The target was a helix-turn-helix transcriptional regulator.

Target sequence: MKNPIPERLKQARKKAKLSQKSLGESIGMDASSASPRMNQYEKGKHAPDVQTLKLIADELGVPLNYFFCEDESSAELACMIYEMTESERRNLLQH

Starting nanobody (VHH), numbered sequentially along the chain: QVQLVQSGGGLVQAGGSLRLSCAASVRTFSDYYMGWYRQAPGKQRELVADILDPDIIYYADSGKGRFTISRDNAKNTVYLQMNRLKPEDTAVYYCHAQNAGSPTDNAWGQGTQVTVSS

Structure prediction before any mutation:
Amino acid sequence: MKNPIPERLKQARKKAKLSQKSLGESIGMDASSASPRMNQYEKGKHAPDVQTLKLIADELGVPLNYFFCEDESSAELACMIYEMTESERRNLLQH
Amino acid sequence: QVQLVQSGGGLVQAGGSLRLSCAASVRTFSDYYMGWYRQAPGKQRELVADILDPDIIYYADSGKGRFTISRDNAKNTVYLQMNRLKPEDTAVYYCHAQNAGSPTDNAWGQGTQVTVSS
Repeated sequence: MKNPIPERLKQARKKAKLSQKSLGESIGMDASSASPRMNQYEKGKHAPDVQTLKLIADELGVPLNYFFCEDESSAELACMIYEMTESERRNLLQH
Repeated sequence: QVQLVQSGGGLVQAGGSLRLSCAASVRTFSDYYMGWYRQAPGKQRELVADILDPDIIYYADSGKGRFTISRDNAKNTVYLQMNRLKPEDTAVYYCHAQNAGSPTDNAWGQGTQVTVSS
């Protein structure tokens, strides 16, 4: 099992303190089906497409590439870079 | 655009049966959750049953054991067989299609009234 999306989704949702129902509703799922359908994503039984991952990322306050980070340190770095100001990012790029 | 056309509602005596149908205009029908929802006067819309494939089927408690959802992917059609109907099943029934990978790609049918008299 090499797909990081289910675990990253669960981690970010829990950190944001959102239920599966709330998150599912925010991306177009009906209130009465949102929880089990979001759970299908977190179990890896069905995959969101990239556009849906972008909507989820925006709701959870994480960058889109976070969902593709295979190890925890890469995921943490992606979030740190995302939270930087443009000036801070430019400073990192200078040598 | 997804378009849904419903048929099969009506008036029935308690204990009777009805079969609802919903035909979808989509290119890849098998990618869609097809579901039946209902809304009684003064109540919130609730999921009755939905199906993505034979391994992913859901029934709400209110109709479990009495209602059967099925789909025919060759005809782009979903069905709800409702048996042993009760007055409490009286509601407007809506077909819903939602792309499993892209939830914003969804549509509702026009609704059909099911009325169960005692």

Every structure here was predicted, and every verdict on binding was computed from the modelled interface rather than measured.

## Candidate 1: S102T and P103V

With S102T and P103V in CDR3, the nanobody was predicted to bind better. Ser102 had only grazed the target, whereas Thr102 packed against target Asp49 and hydrogen-bonded to it. Val103 kept the proline's packing on target Ile27, Met29 and Thr52 and added a backbone hydrogen bond to Thr52, plausibly because valine has the amide hydrogen that proline lacks. Either mutation could have supplied the gain, and both entered the parent.

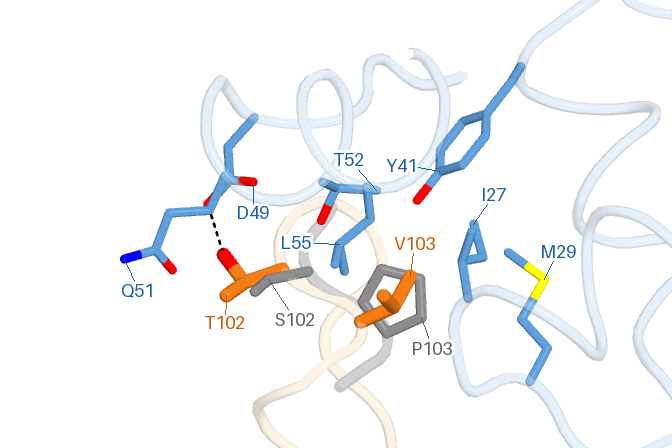
S102T and P103V near target Ile27, Met29, Asp49 and Thr52, with old side chains gray, new ones orange and target residues blue. Dashes in these pictures mark polar contacts in a single prediction; the text follows the consensus of the predictions, so the two can differ.

## Candidate 2: Y33F and Q98E

Pairing Y33F in CDR1 with Q98E in CDR3 decreased predicted affinity. Phe33 still touched target Arg37 and also reached Gln40 and His46. Glu98 formed a salt bridge with Arg37 but lost the glutamine's hydrogen bond to the backbone of target Gly28. Glutamine can both donate and accept hydrogen bonds, which may suit this spot better than a charged acceptor. The parent was kept.

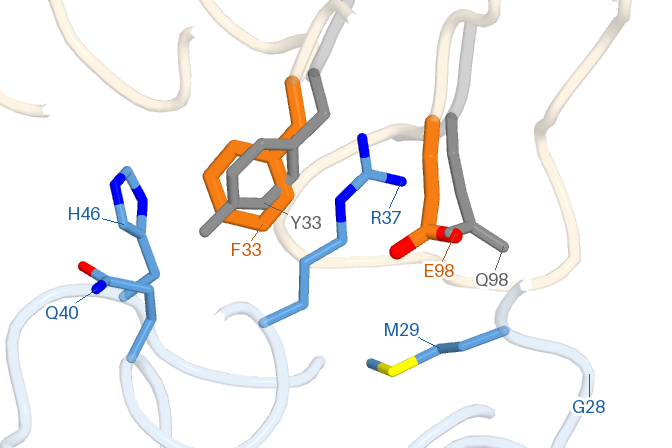
Y33F and Q98E beside target Gly28, Arg37, Gln40 and His46.

## Candidate 3: G101Y and V103A

The CDR3 pair G101Y and V103A ranked worse and was dropped. Tyr101 preserved the glycine's backbone bonds to target Asp49 and Thr52 and added packing on His46. Ala103 no longer packed on Thr52, and framework Arg45 lost its salt bridge to target Asp30. The smaller alanine may have underfilled its site, though it was not tested alone.

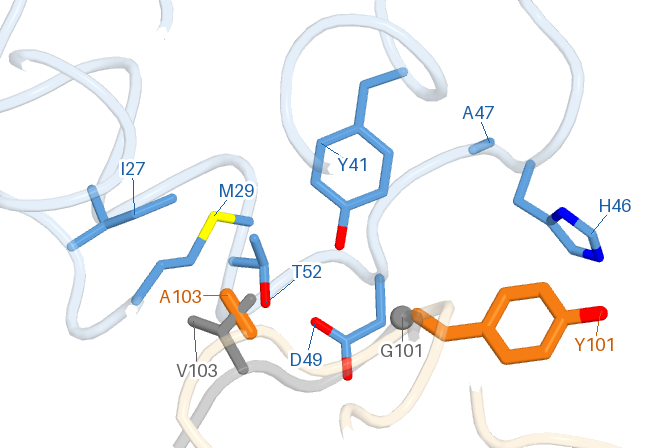
G101Y and V103A with target Ile27, Met29, His46, Asp49 and Thr52.

## Candidate 4: Y58L and G101H

Y58L in CDR2 and G101H in CDR3 were together predicted to be beneficial. Leu58 packed on target Pro36, where the tyrosine had made no steady contact. His101 retained the backbone bonds, packed on target His46 and hydrogen-bonded to the Ala47 backbone, a combination suited to a polar ring. Binder Tyr33 also gained contact with His46, while the salt bridge from binder Arg45 was lost. This candidate became the parent.

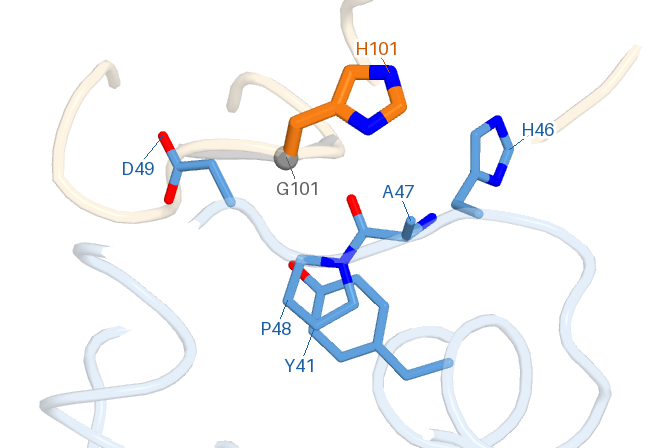
G101H beside target His46, Ala47, Pro48 and Asp49.

## Candidate 5: D50K and L52P

The CDR2 mutations D50K and L52P ranked far worse. In the parent, Asp50 had bonded to target Ser33 and formed a salt bridge with Arg37, while Leu52 packed on Pro36 and Arg37. The candidate could not be placed reliably on the target and was discarded. Lysine might repel Arg37, and proline might distort the binder's backbone.

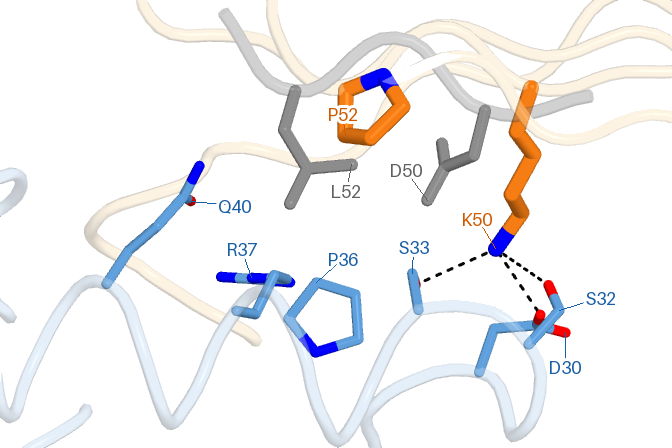
D50K and L52P near target Ser33, Pro36 and Arg37.

## Candidate 6: D55W and Q98W

Predicted affinity fell sharply with D55W in CDR2 and Q98W in CDR3. Asp55 had only brushed target Lys45, and Trp55 found no lasting partner. Trp98 packed on target Met29 and Arg37 but gave up the hydrogen bonds to Gly28 and Arg37, suggesting that bulk was a poor substitute for polar pairing. Neither mutation was kept.

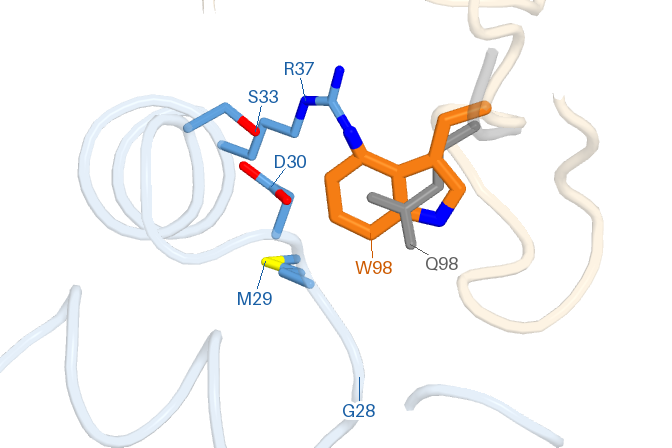
Q98W among target Gly28, Met29 and Arg37.

## Candidate 7: L52I and D53E

L52I and D53E, both in CDR2, were predicted to be neutral. Ile52 kept the packing on target Pro36 and Arg37 and added Gln40. Glu53 still bonded to Gln40 but traded the aspartate's salt bridge with target Lys45 for a hydrogen bond to His46. These conservative changes seemed to exchange contacts of similar worth, and the parent stayed.

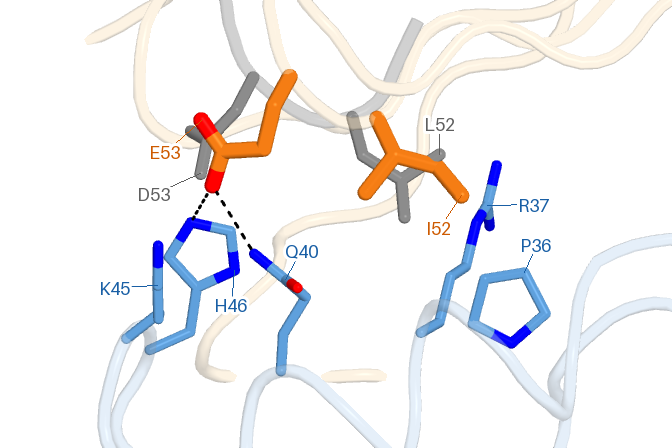
L52I and D53E with target Pro36, Arg37, Gln40, Lys45 and His46.

## Candidate 8: D50I and L58Y

A candidate carrying D50I and L58Y in CDR2 was predicted to bind much worse and was set aside. Ile50 made only glancing contact with target Ser33 and had no charge to pair with Arg37. Tyr58 packed on target Pro36 as the leucine had, so the lost salt bridge seemed the likelier cause.

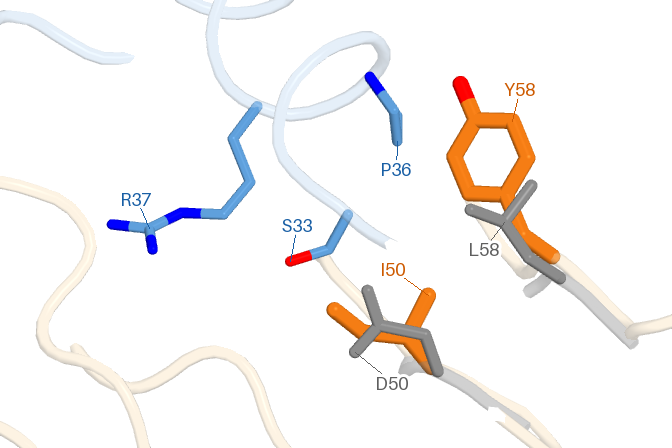
D50I and L58Y near target Ser33, Pro36 and Arg37.

## Candidate 9: H101Y and T102S

H101Y with T102S in CDR3 ranked about level with the parent, which was retained. Tyr101 kept the His46 packing and the backbone bonds to the target's Asp49 and Thr52, but not the bond to Ala47. Ser102 still hydrogen-bonded to Asp49, without threonine's packing. Tyrosine was evidently tolerated here, which cast more suspicion on V103A in candidate 3.

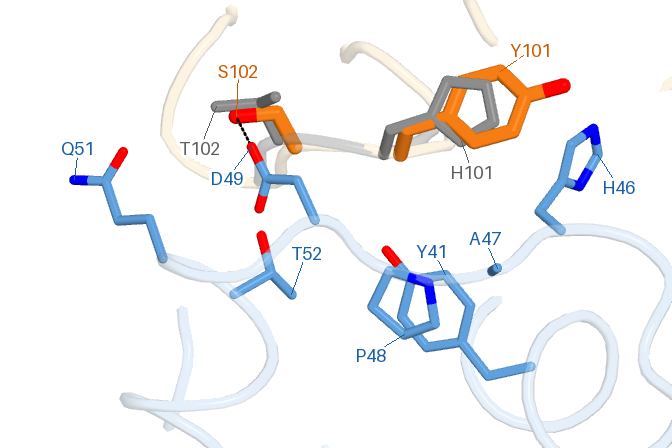
H101Y and T102S beside target His46, Ala47, Asp49 and Thr52.

## Candidate 10: D50S and I56V

Together, D50S and I56V in CDR2 were predicted to be deleterious. Ser50, short and uncharged, held neither of the aspartate's contacts with target Ser33 and Arg37. Val56 skimmed target Gln40 just as isoleucine had, so the cost probably lay at position 50. The parent was unchanged.

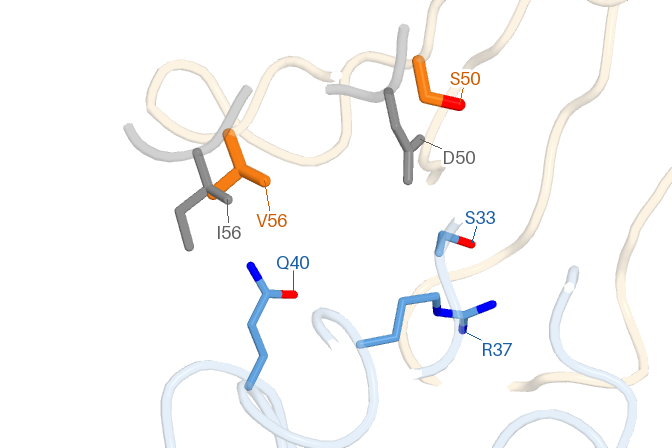
D50S and I56V with target Ser33, Arg37 and Gln40.

## Candidate 11: D50S and H101I

Combining D50S with H101I ranked far worse. Ser50 again lost hold of the target. Ile101 kept the backbone bonds and packed on target Asp49, but lost the contacts with His46 and Ala47. The steeper fall than in candidate 10 suggested that a ring served position 101 better than a branched aliphatic chain. The pair was rejected.

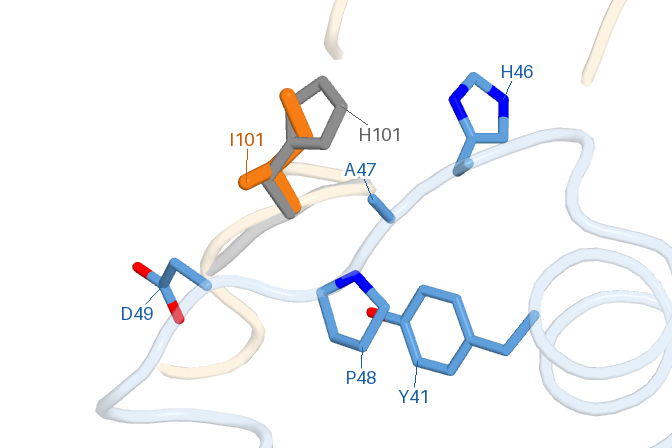
H101I near target His46, Ala47 and Asp49.

## Candidate 12: Y33K and D53R

With Y33K and D53R, the nanobody was predicted to bind far worse. Tyr33 had packed on target Arg37 and His46 and hydrogen-bonded to the latter, while Asp53 had engaged Gln40 and Lys45. No trustworthy binding pose emerged, possibly because the new positive charges would face target Arg37 and Lys45. The parent stood.

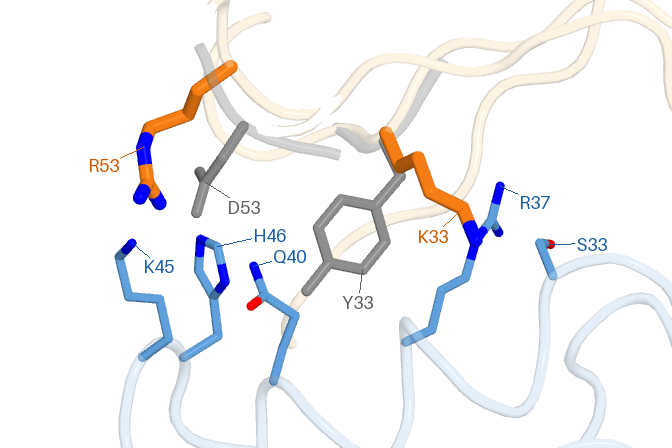
Y33K and D53R laid onto the parent's pose, near target Arg37, Gln40, Lys45 and His46.

## Candidate 13: D50S and Q98Y

D50S alongside Q98Y brought a large decrease in predicted affinity and was not carried forward. Ser50 made no steady contact. Tyr98 lay against target Arg37 but lost the glutamine's hydrogen bonds and its packing on Met29. Arg37 was thus deprived of its polar partners at binder positions 50 and 98, which may explain the size of the drop.

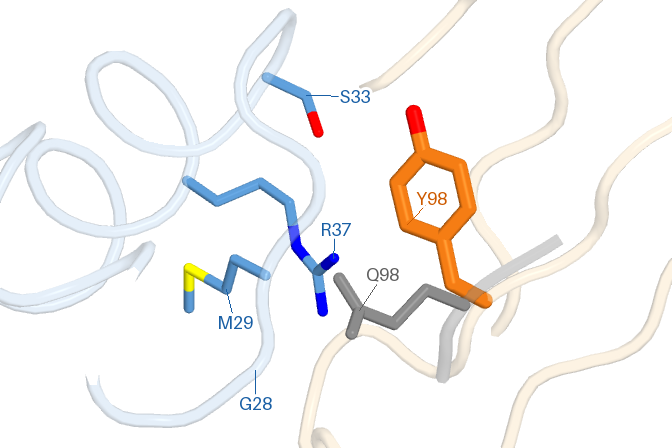
Q98Y with target Gly28, Met29 and Arg37.

## Candidate 14: D50S and D53S

The double serine candidate, D50S and D53S, ranked worse and was dropped. Neither serine engaged the target steadily, so the salt bridges to its Arg37 and Lys45 both disappeared. The penalty was in the same range as in candidate 10, hinting that Asp53 mattered less than Asp50.

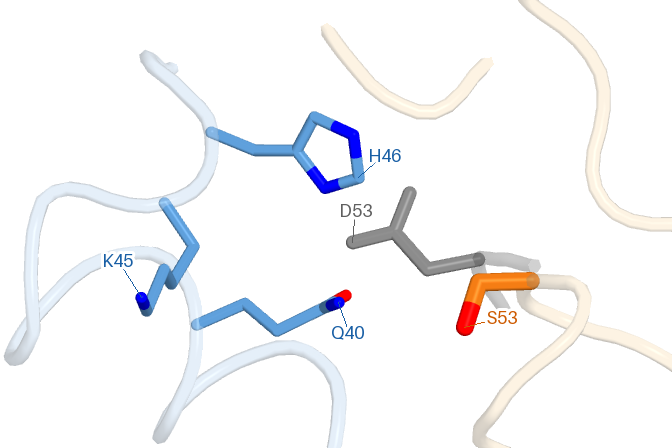
D53S near target Gln40, Lys45 and His46.

## Candidate 15: Y33N and L58I

Y33N and L58I were predicted to be strongly deleterious as a pair. Asn33 scarcely reached target Arg37 and lost His46, while Ile58 packed on target Ser33 instead of Pro36. Binder Asp50, though unmutated, lost its salt bridge, so the tyrosine ring may have helped position Arg37. The parent was kept.

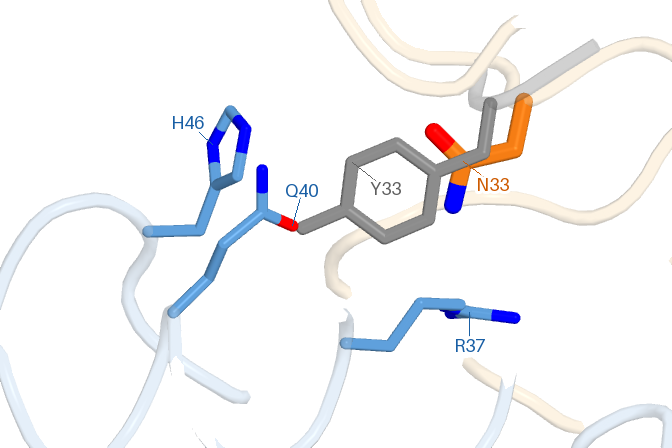
Y33N beside target Arg37, Gln40 and His46.

## Candidate 16: Y33K and L52R

Introducing Y33K and L52R gave a candidate that ranked far worse and was discarded. Tyr33 and Leu52 had both packed on target Arg37, and with basic residues in their place the binding mode became uncertain. Charge repulsion and lost packing were both plausible causes.

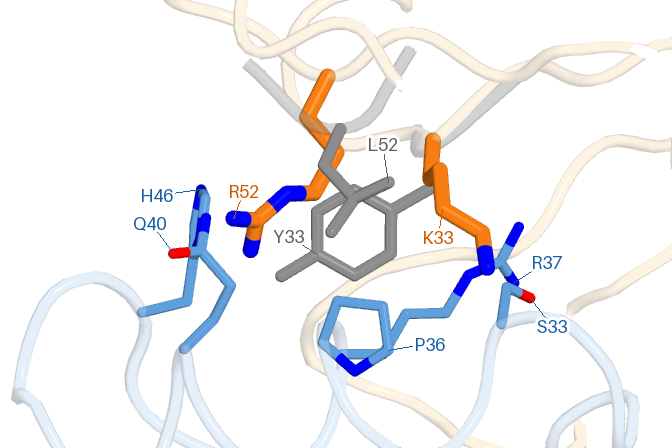
Y33K and L52R laid onto the parent's pose, near target Pro36, Arg37 and His46.

## Candidate 17: L52F and T104S

Predicted affinity increased with L52F in CDR2 and T104S in CDR3. Phe52 packed on target His46, whereas the leucine had touched Pro36 and Arg37. Ser104 kept the threonine's hydrogen bond to target Gln51. Ring-to-ring packing may have helped, but binder Asp50, Leu58 and His101 each lost a contact, so the contacts did not fully explain the gain. Both mutations entered the parent.

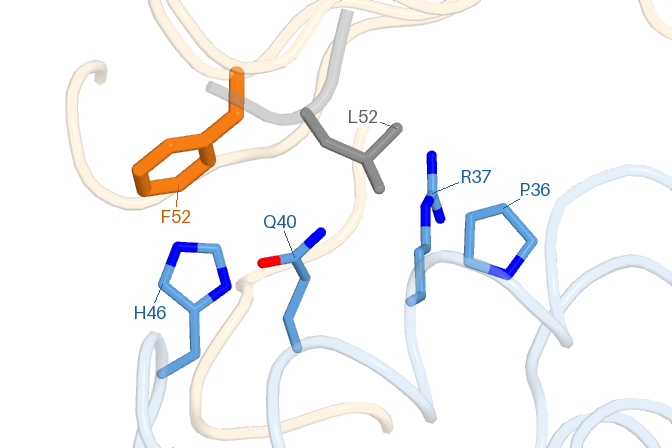
L52F with target Pro36, Arg37, Gln40 and His46.

## Candidate 18: Y33T and F52G

Y33T combined with F52G was predicted to bind much worse. Thr33 made only faint contact with target Arg37 and His46, and Gly52 had no side chain to replace the phenylalanine on His46. Binder Gln98 also lost its contacts with target Gly28 and Met29. Removing both rings probably left this face too sparsely packed, and the parent stayed.

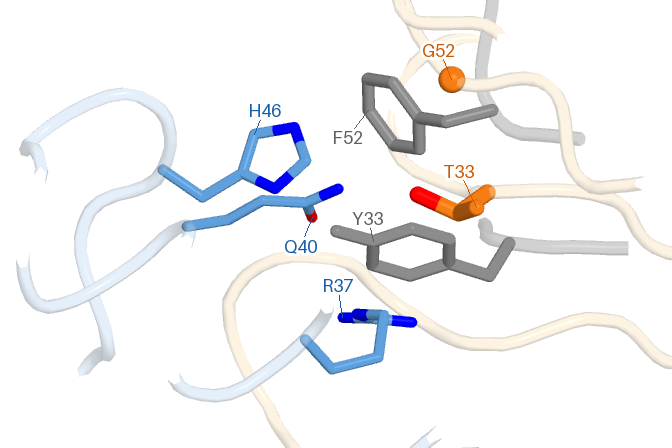
Y33T and F52G near target Arg37, Gln40 and His46.

## Overall best and design lessons

Candidate 17 was the best design and ranked far better than the start, with a confidently predicted interface. It carried L52F, Y58L, G101H, S102T, P103V and T104S.

Final sequence: QVQLVQSGGGLVQAGGSLRLSCAASVRTFSDYYMGWYRQAPGKQRELVADIFDPDIILYADSGKGRFTISRDNAKNTVYLQMNRLKPEDTAVYYCHAQNAHTVSDNAWGQGTQVTVSS

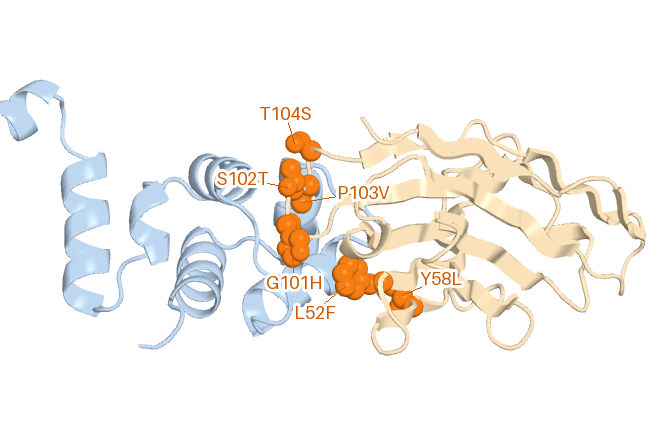
The final complex, with the target pale blue, the binder pale orange and side chains that differ from the start as orange spheres.

Because mutations came in pairs, preferences at single positions remained inferences. Around target Arg37, the predictions favored an acid at binder position 50, a glutamine at 98 that also bonded to the Gly28 backbone, and tyrosine at 33. Target His46 was best served by that tyrosine and a hydrophobic residue at 52, phenylalanine in the best design.

In CDR3, the predictions favored histidine or tyrosine at 101, with the backbone bonded to target Asp49 and Thr52. Small hydroxyl side chains suited 102 and 104, facing target Asp49 and Gln51, and valine suited 103 against Ile27 and Thr52. Framework Tyr37, Arg45 and Leu47, never mutated, covered target Asp30, Ser32 and Ser33.

The predictions argued against removing the charge at 50, placing basic residues near target Arg37 and Lys45, shrinking the side chains at 33 and 52, and putting a bulky aromatic at 98.